Engineer: The target is an SCP domain-containing protein from Actinomycetes: MNSQRSKAGCRAVRANSALQTAAQRHSADMAAKDYFSHTSKDGRTFADRIRAAGYRGSTIGENIAAGQSTASAVMRSWMASSGHRANILNCSFTALGVGHATGGSYGHYWTQDFGG

The starting antibody Fv, numbered sequentially along each chain, is: VH: EVQLLESGGGLVQPGGSLRLSCAASGFDFDDSGMSWVRQAPGKGLEWVSSILGDEDSTYYADSVKGRFTISRDNSKNTLYLQMNSLRAEDTAVYYCARENPGRWKKGYATAVWGQGTTVTVSS VL: QAVLTQPASLSASPGASASLTCTLRSGINVGIYNVTWYQQKPGSPPQYLLRYRSDSDKQQGSGVPSRFSGSKDASANAGILLISGLQSEDEADYYCMIILDSKWVFGGGTKLTVL

Analyst: All structures and binding effects here are inferred by computation rather than measured.

Engineer: What does heavy-chain Gly53Val with light-chain Asp101Ser do?

Analyst: The pair is expected to hurt. Asp101 hydrogen-bonds to the side chain and backbone of target Ser69, while Gly53 only grazes target Phe36. A shorter serine might miss those bonds, but the variant cannot be placed reliably, and either mutation could be responsible.

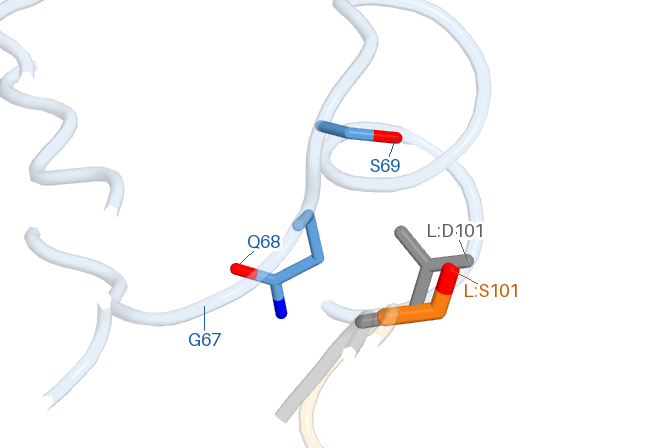
Light-chain Asp101Ser is laid onto the earlier pose near target Gly67, Gln68 and Ser69, with the old side chain gray, the new one orange and the target's residues blue. Each close-up shows one of several predicted models, with close polar atoms joined by dashes; a bond that most other predictions lack is treated as absent in the text.

Engineer: And heavy-chain Gly102Arg with light-chain Ile99Val?

Analyst: That variant is predicted to bind more weakly than the start. Gly102 lies beside target Asp34, and Ile99 rests against target Tyr106. The new geometry is uncertain: arginine may crowd its loop, or valine may offer the ring too little surface.

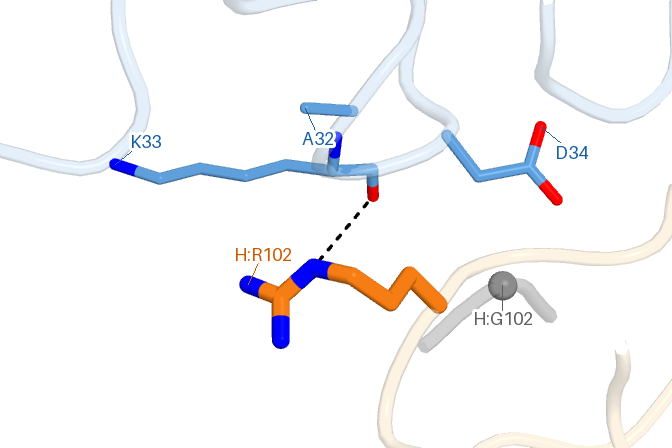
Heavy-chain Gly102Arg is shown with target Ala32, Lys33 and Asp34.

Engineer: What about heavy-chain Asp54Val alone?

Analyst: It is expected to hurt. This CDR-H2 aspartate lies against target Phe36. Valine might seem a natural partner for an aromatic ring, yet no dependable binding arrangement emerges, suggesting that polarity or loop shape matters here.

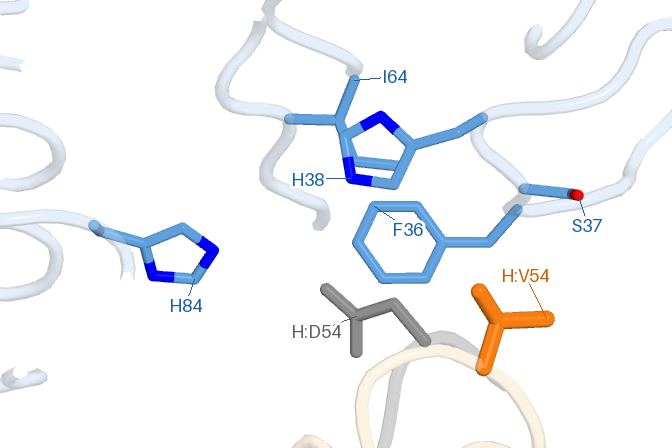
Heavy-chain Asp54Val appears with target Phe36, Ile64 and His84.

Engineer: The next step combines heavy-chain Glu99Leu and Asn100Ala, in CDR-H3.

Analyst: These are expected to help, and the variant becomes the current lead. Glu99 packs against and hydrogen-bonds to target Tyr106; leucine gives up the bond but covers both target Ser105 and Tyr106. Position 100 shifts its faint contact from target Asp34 to Ser105. Leucine may avoid the cost of burying a charge, though the two mutations share the credit.

Elsewhere, heavy-chain Asp28 gains a salt bridge to target Lys41, and heavy-chain Asp31 and light-chain Asn34 bond to the target backbone at Phe36 and Ser105, respectively. Light-chain Ile99 loses its packing against target Tyr106.

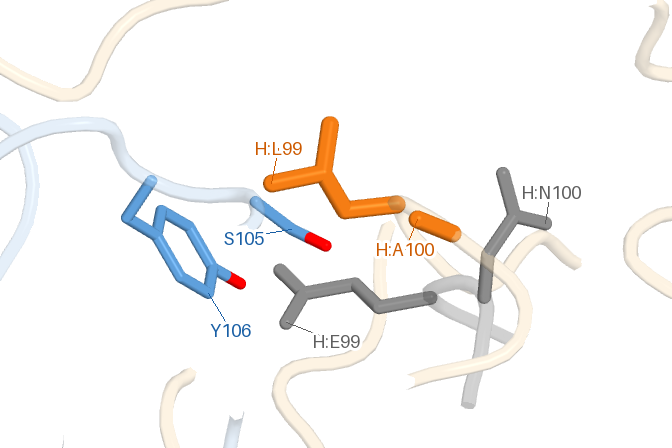
Heavy-chain Glu99Leu and Asn100Ala are shown with target Ser105 and Tyr106.

Engineer: How do light-chain Arg51Thr and Arg53Gln compare with that?

Analyst: Together they are predicted to weaken binding. Framework Arg51 leans on target Gly104, while Arg53 meets target Thr102 and bonds to the backbone of target Gly107. Shorter side chains may not reach this loop, although their placement is unresolved.

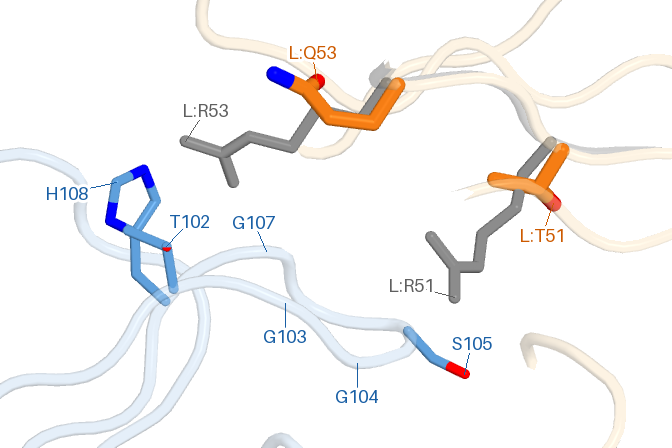
Light-chain Arg51Thr and Arg53Gln appear with target Thr102, Gly104 and Gly107.

Engineer: Suppose heavy-chain Gly102Arg comes with heavy-chain Asp54His?

Analyst: That is expected to hurt. In the current lead, Asp54 contacts target Phe36 and hydrogen-bonds to target His84, and Gly102 skims target Asp34. A bulkier histidine could disturb that bond, but there is no trustworthy structure, and the arginine is also a suspect.

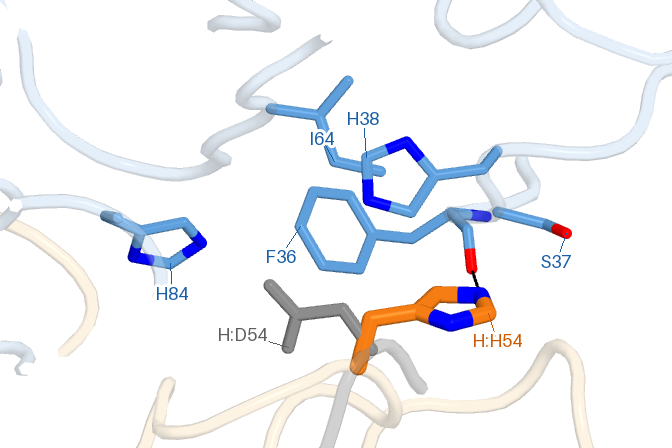
Heavy-chain Asp54His is drawn with target Phe36, Ile64 and His84.

Engineer: What of heavy-chain Ser57Ala with light-chain Asp57Asn?

Analyst: Predicted binding is about the same, so neither is kept. Both positions stay peripheral, the first near target Phe36 and His84, the second near target Gly103. New CDR-H3 hydrogen bonds to target Lys33 and Asp34 may offset losses elsewhere, including heavy-chain Asp54's contacts.

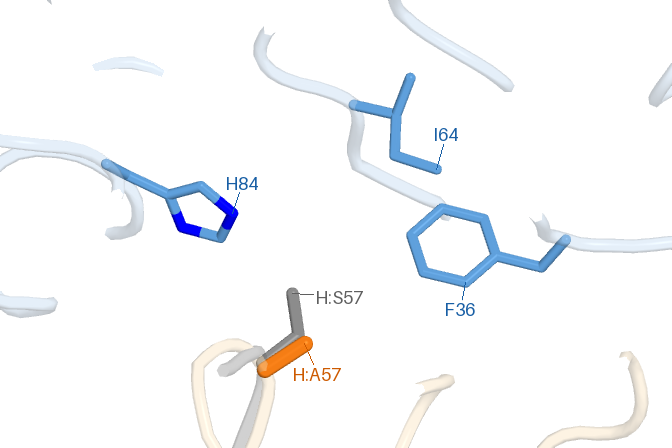
Heavy-chain Ser57Ala is shown with target Phe36, Ile64 and His84.

Engineer: And heavy-chain Pro101Ser?

Analyst: It is expected to make little difference, and the current lead stays. Proline has no lasting contact with the target, and serine merely brushes target Asp34.

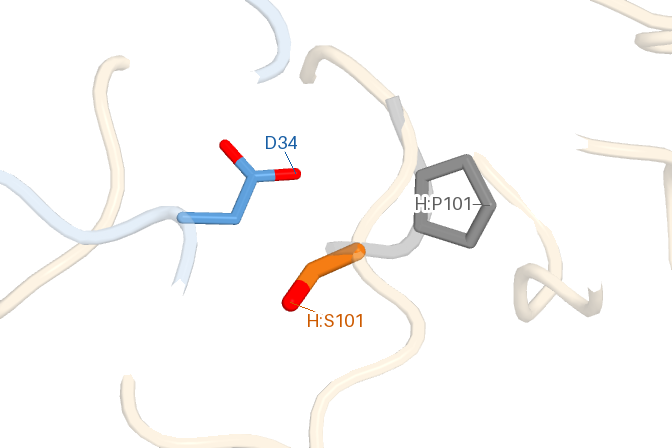
Heavy-chain Pro101Ser appears with target Asp34.

Engineer: What happens with heavy-chain Leu52Ile and light-chain Ser102Gly?

Analyst: The variant is predicted to bind far more weakly. Leu52 touches both target Phe36 and Tyr106, and Ser102 hydrogen-bonds along target Ala66, Gly67 and Gln68. Isoleucine branches closer to the backbone, while glycine removes a hydroxyl and adds flexibility. Either could upset a close fit, but the new contacts cannot be assigned.

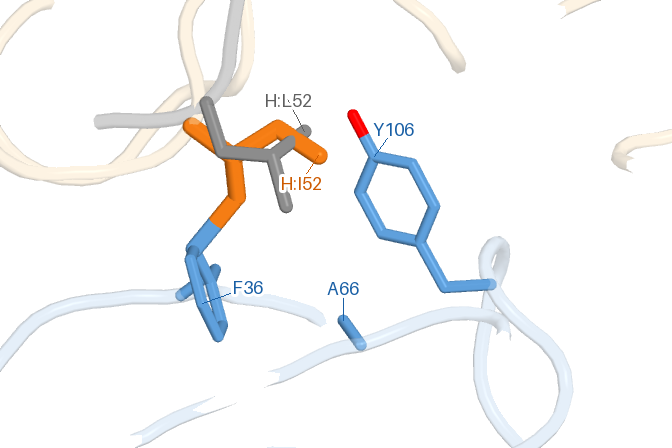
Heavy-chain Leu52Ile is drawn with target Phe36, Ala66 and Tyr106.

Engineer: How about light-chain Asp57Ser?

Analyst: The prediction is essentially unchanged, and the mutation is not carried forward. Aspartate's glancing contacts with target Gly103 and Gly104 disappear. Target Asp34 gains a salt bridge from light-chain Arg51 and a bond from the heavy-chain Gly102 backbone, without evident benefit.

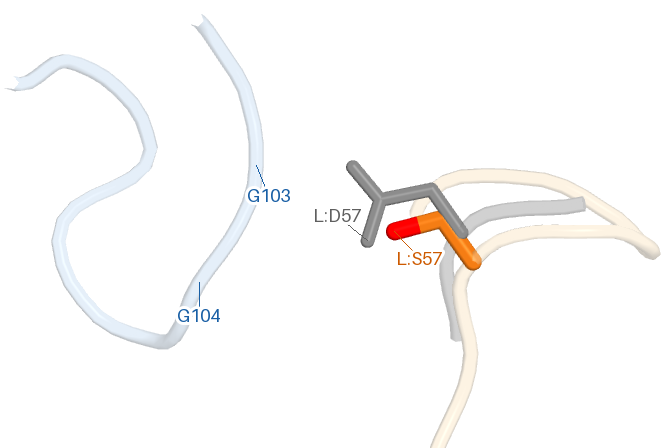
Light-chain Asp57Ser is shown with target Gly103 and Gly104.

Engineer: What does heavy-chain Tyr59Leu do?

Analyst: It is expected to hurt. This CDR-H2 tyrosine hydrogen-bonds to target Gln68, whereas leucine has no polar group and keeps no steady contact. That loss probably outweighs light-chain Ile99's renewed packing against target Tyr106.

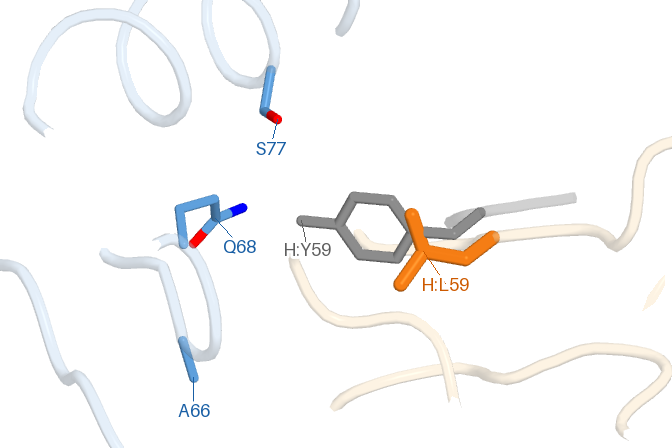
Heavy-chain Tyr59Leu appears with target Ala66, Gln68 and Ser77.

Engineer: And heavy-chain Gly33Pro, in CDR-H1?

Analyst: This variant is predicted to bind more tightly and becomes the current lead. Glycine hardly reaches target Tyr106, but proline sits against both it and target Phe36. Its compact ring plausibly fills a gap and stiffens the loop. Light-chain Ile99 and Trp104 also engage Tyr106, and heavy-chain Asp54 reaches target Ile64, while light-chain Ser102 loses its packing against target Gly67.

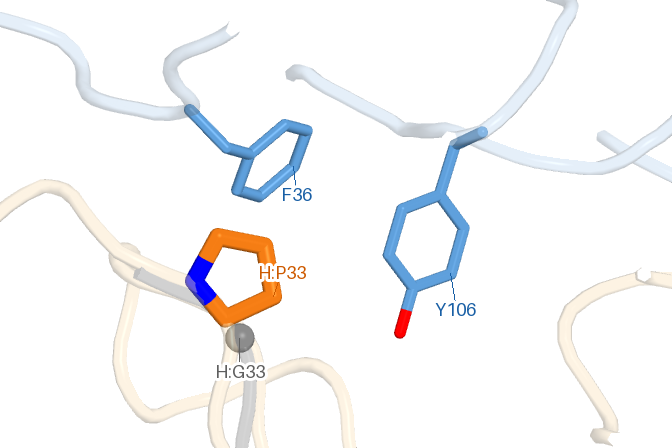
Heavy-chain Gly33Pro is shown with target Phe36 and Tyr106.

Engineer: The next step pairs heavy-chain Ser35Arg and Tyr59His.

Analyst: They are expected to hurt badly, leaving no clear binding arrangement. Ser35 lies at the edge of target Tyr106, where arginine may not fit, and histidine may be too short to preserve Tyr59's bond to target Gln68.

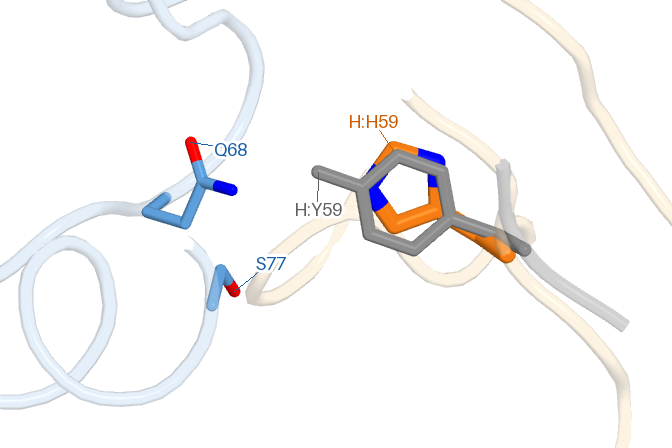
Heavy-chain Tyr59His is drawn with target Gln68 and Ser77.

Engineer: What if heavy-chain Pro101Ser returns alongside light-chain Ile32Leu?

Analyst: The combination is expected to help, and both join the current lead. Light-chain residue 32 goes from grazing target His108 to bonding with it through its own backbone. Ser101 again brushes target Asp34, which gains a bond from the heavy-chain Gly102 backbone. Pro101Ser alone is neutral, which hints at leucine, but that result comes from an earlier lead.

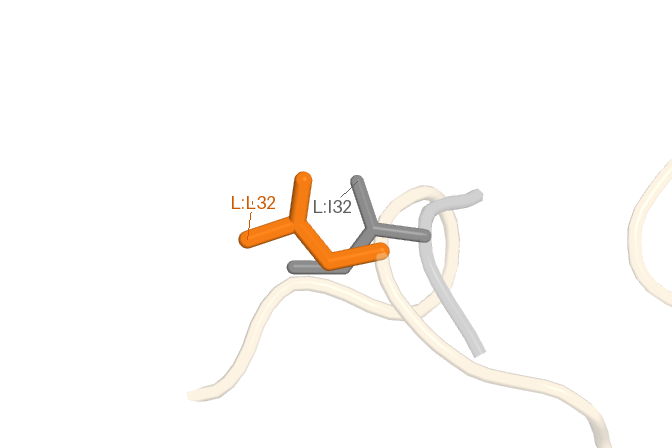
Light-chain Ile32Leu is shown, with no target residue close enough to draw.

Engineer: How do heavy-chain Pro33Ile and light-chain Ile99Met fare?

Analyst: That design is predicted to bind much more weakly. Ile33 still meets target Phe36 and Tyr106, and Met99 still meets Tyr106, so their own contacts don't explain it. They may displace neighbours: heavy-chain Asp28 loses target Lys41, Leu52 loses target Tyr106, and Asp31 trades packing against target Tyr35 for a bond to target Ser37.

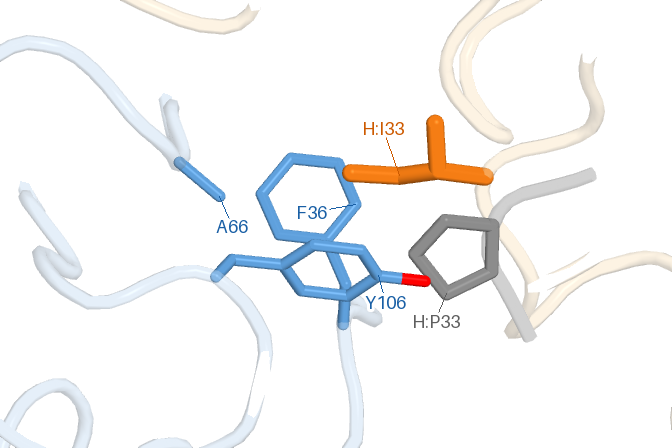
Heavy-chain Pro33Ile appears with target Phe36, Ala66 and Tyr106.

Engineer: What about heavy-chain Trp104Gly?

Analyst: It is expected to help and enters the current lead. Tryptophan lies against target Lys33 and Lys41, while glycine scarcely touches Lys41, so direct packing cannot explain the gain. Perhaps CDR-H3 settles more easily: its backbone bond to target Asp34 moves from Gly102 to Ser101. Light-chain Ile99 also gains contact with target Gly67.

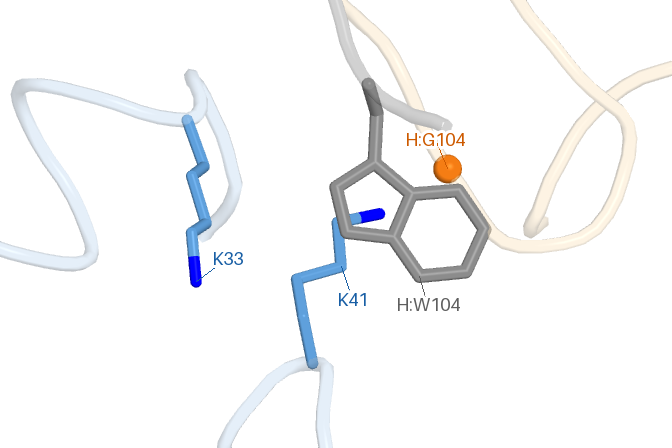
Heavy-chain Trp104Gly is shown with target Lys33 and Lys41.

Engineer: And light-chain Arg53Gln with light-chain Asp101Tyr?

Analyst: Far weaker binding is predicted. Arg53 packs against and bonds to target Thr102, while Asp101 pairs backbone to backbone with target Gly67. Glutamine may fall short and tyrosine may crowd the backbone pairing, but without a reliable structure both remain guesses.

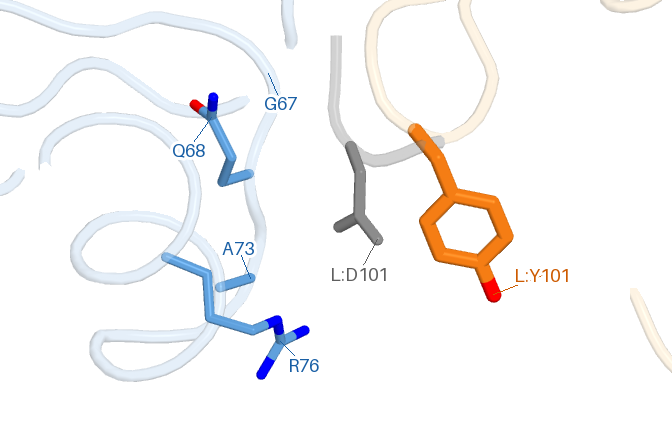
Light-chain Asp101Tyr is drawn with target Gly67, Gln68, Ala73 and Arg76.

Engineer: Which design ranks highest overall?

Analyst: The one carrying heavy-chain Gly33Pro, Glu99Leu, Asn100Ala, Pro101Ser and Trp104Gly, plus light-chain Ile32Leu. It is predicted to bind far more tightly than the start, with a confidently modelled interface: VH: EVQLLESGGGLVQPGGSLRLSCAASGFDFDDSPMSWVRQAPGKGLEWVSSILGDEDSTYYADSVKGRFTISRDNSKNTLYLQMNSLRAEDTAVYYCARLASGRGKKGYATAVWGQGTTVTVSS VL: QAVLTQPASLSASPGASASLTCTLRSGINVGLYNVTWYQQKPGSPPQYLLRYRSDSDKQQGSGVPSRFSGSKDASANAGILLISGLQSEDEADYYCMIILDSKWVFGGGTKLTVL

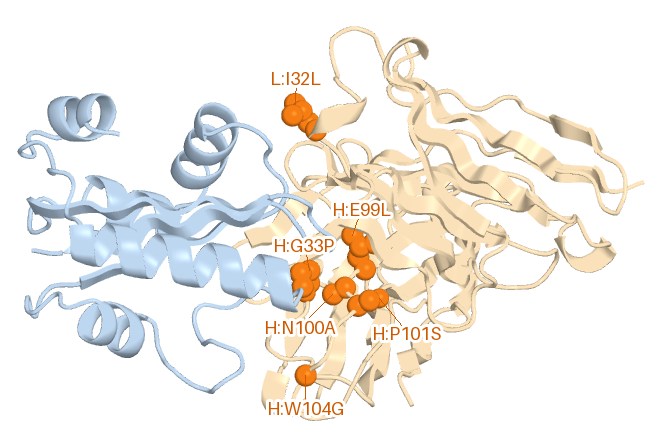
The whole final complex shows the target in pale blue, the binder in pale orange and side chains that differ from the start as orange spheres.

Engineer: So what does this target want from a binder?

Analyst: The predictions favor closely fitted nonpolar side chains around target Phe36 and Tyr106: heavy-chain Pro33, Leu52 and Leu99, with light-chain Trp104 hydrogen-bonding to the tyrosine.

Around that core they favor polar partners. Heavy-chain Asp28 and Asp31 pair with target Lys41, Asp54 with target His84, and Tyr59 with target Gln68. Light-chain Asp101 and Ser102 bond along target Ala66 to Gln68, while light-chain Asn34, the long Arg51 and Arg53, and the Leu32 backbone hold the target stretch from Thr102 to His108. Small residues appear to suit heavy-chain positions 100 to 102 and 104, near target Asp34 and Lys41.

They argue against hydrophobic replacements for heavy-chain Asp54 or Tyr59. Less certainly, since those mutations come in pairs, they also disfavor shortening the light-chain arginines, replacing light-chain Asp101 or Ser102, and adding bulk or different branching to the fitted core around target Phe36 and Tyr106.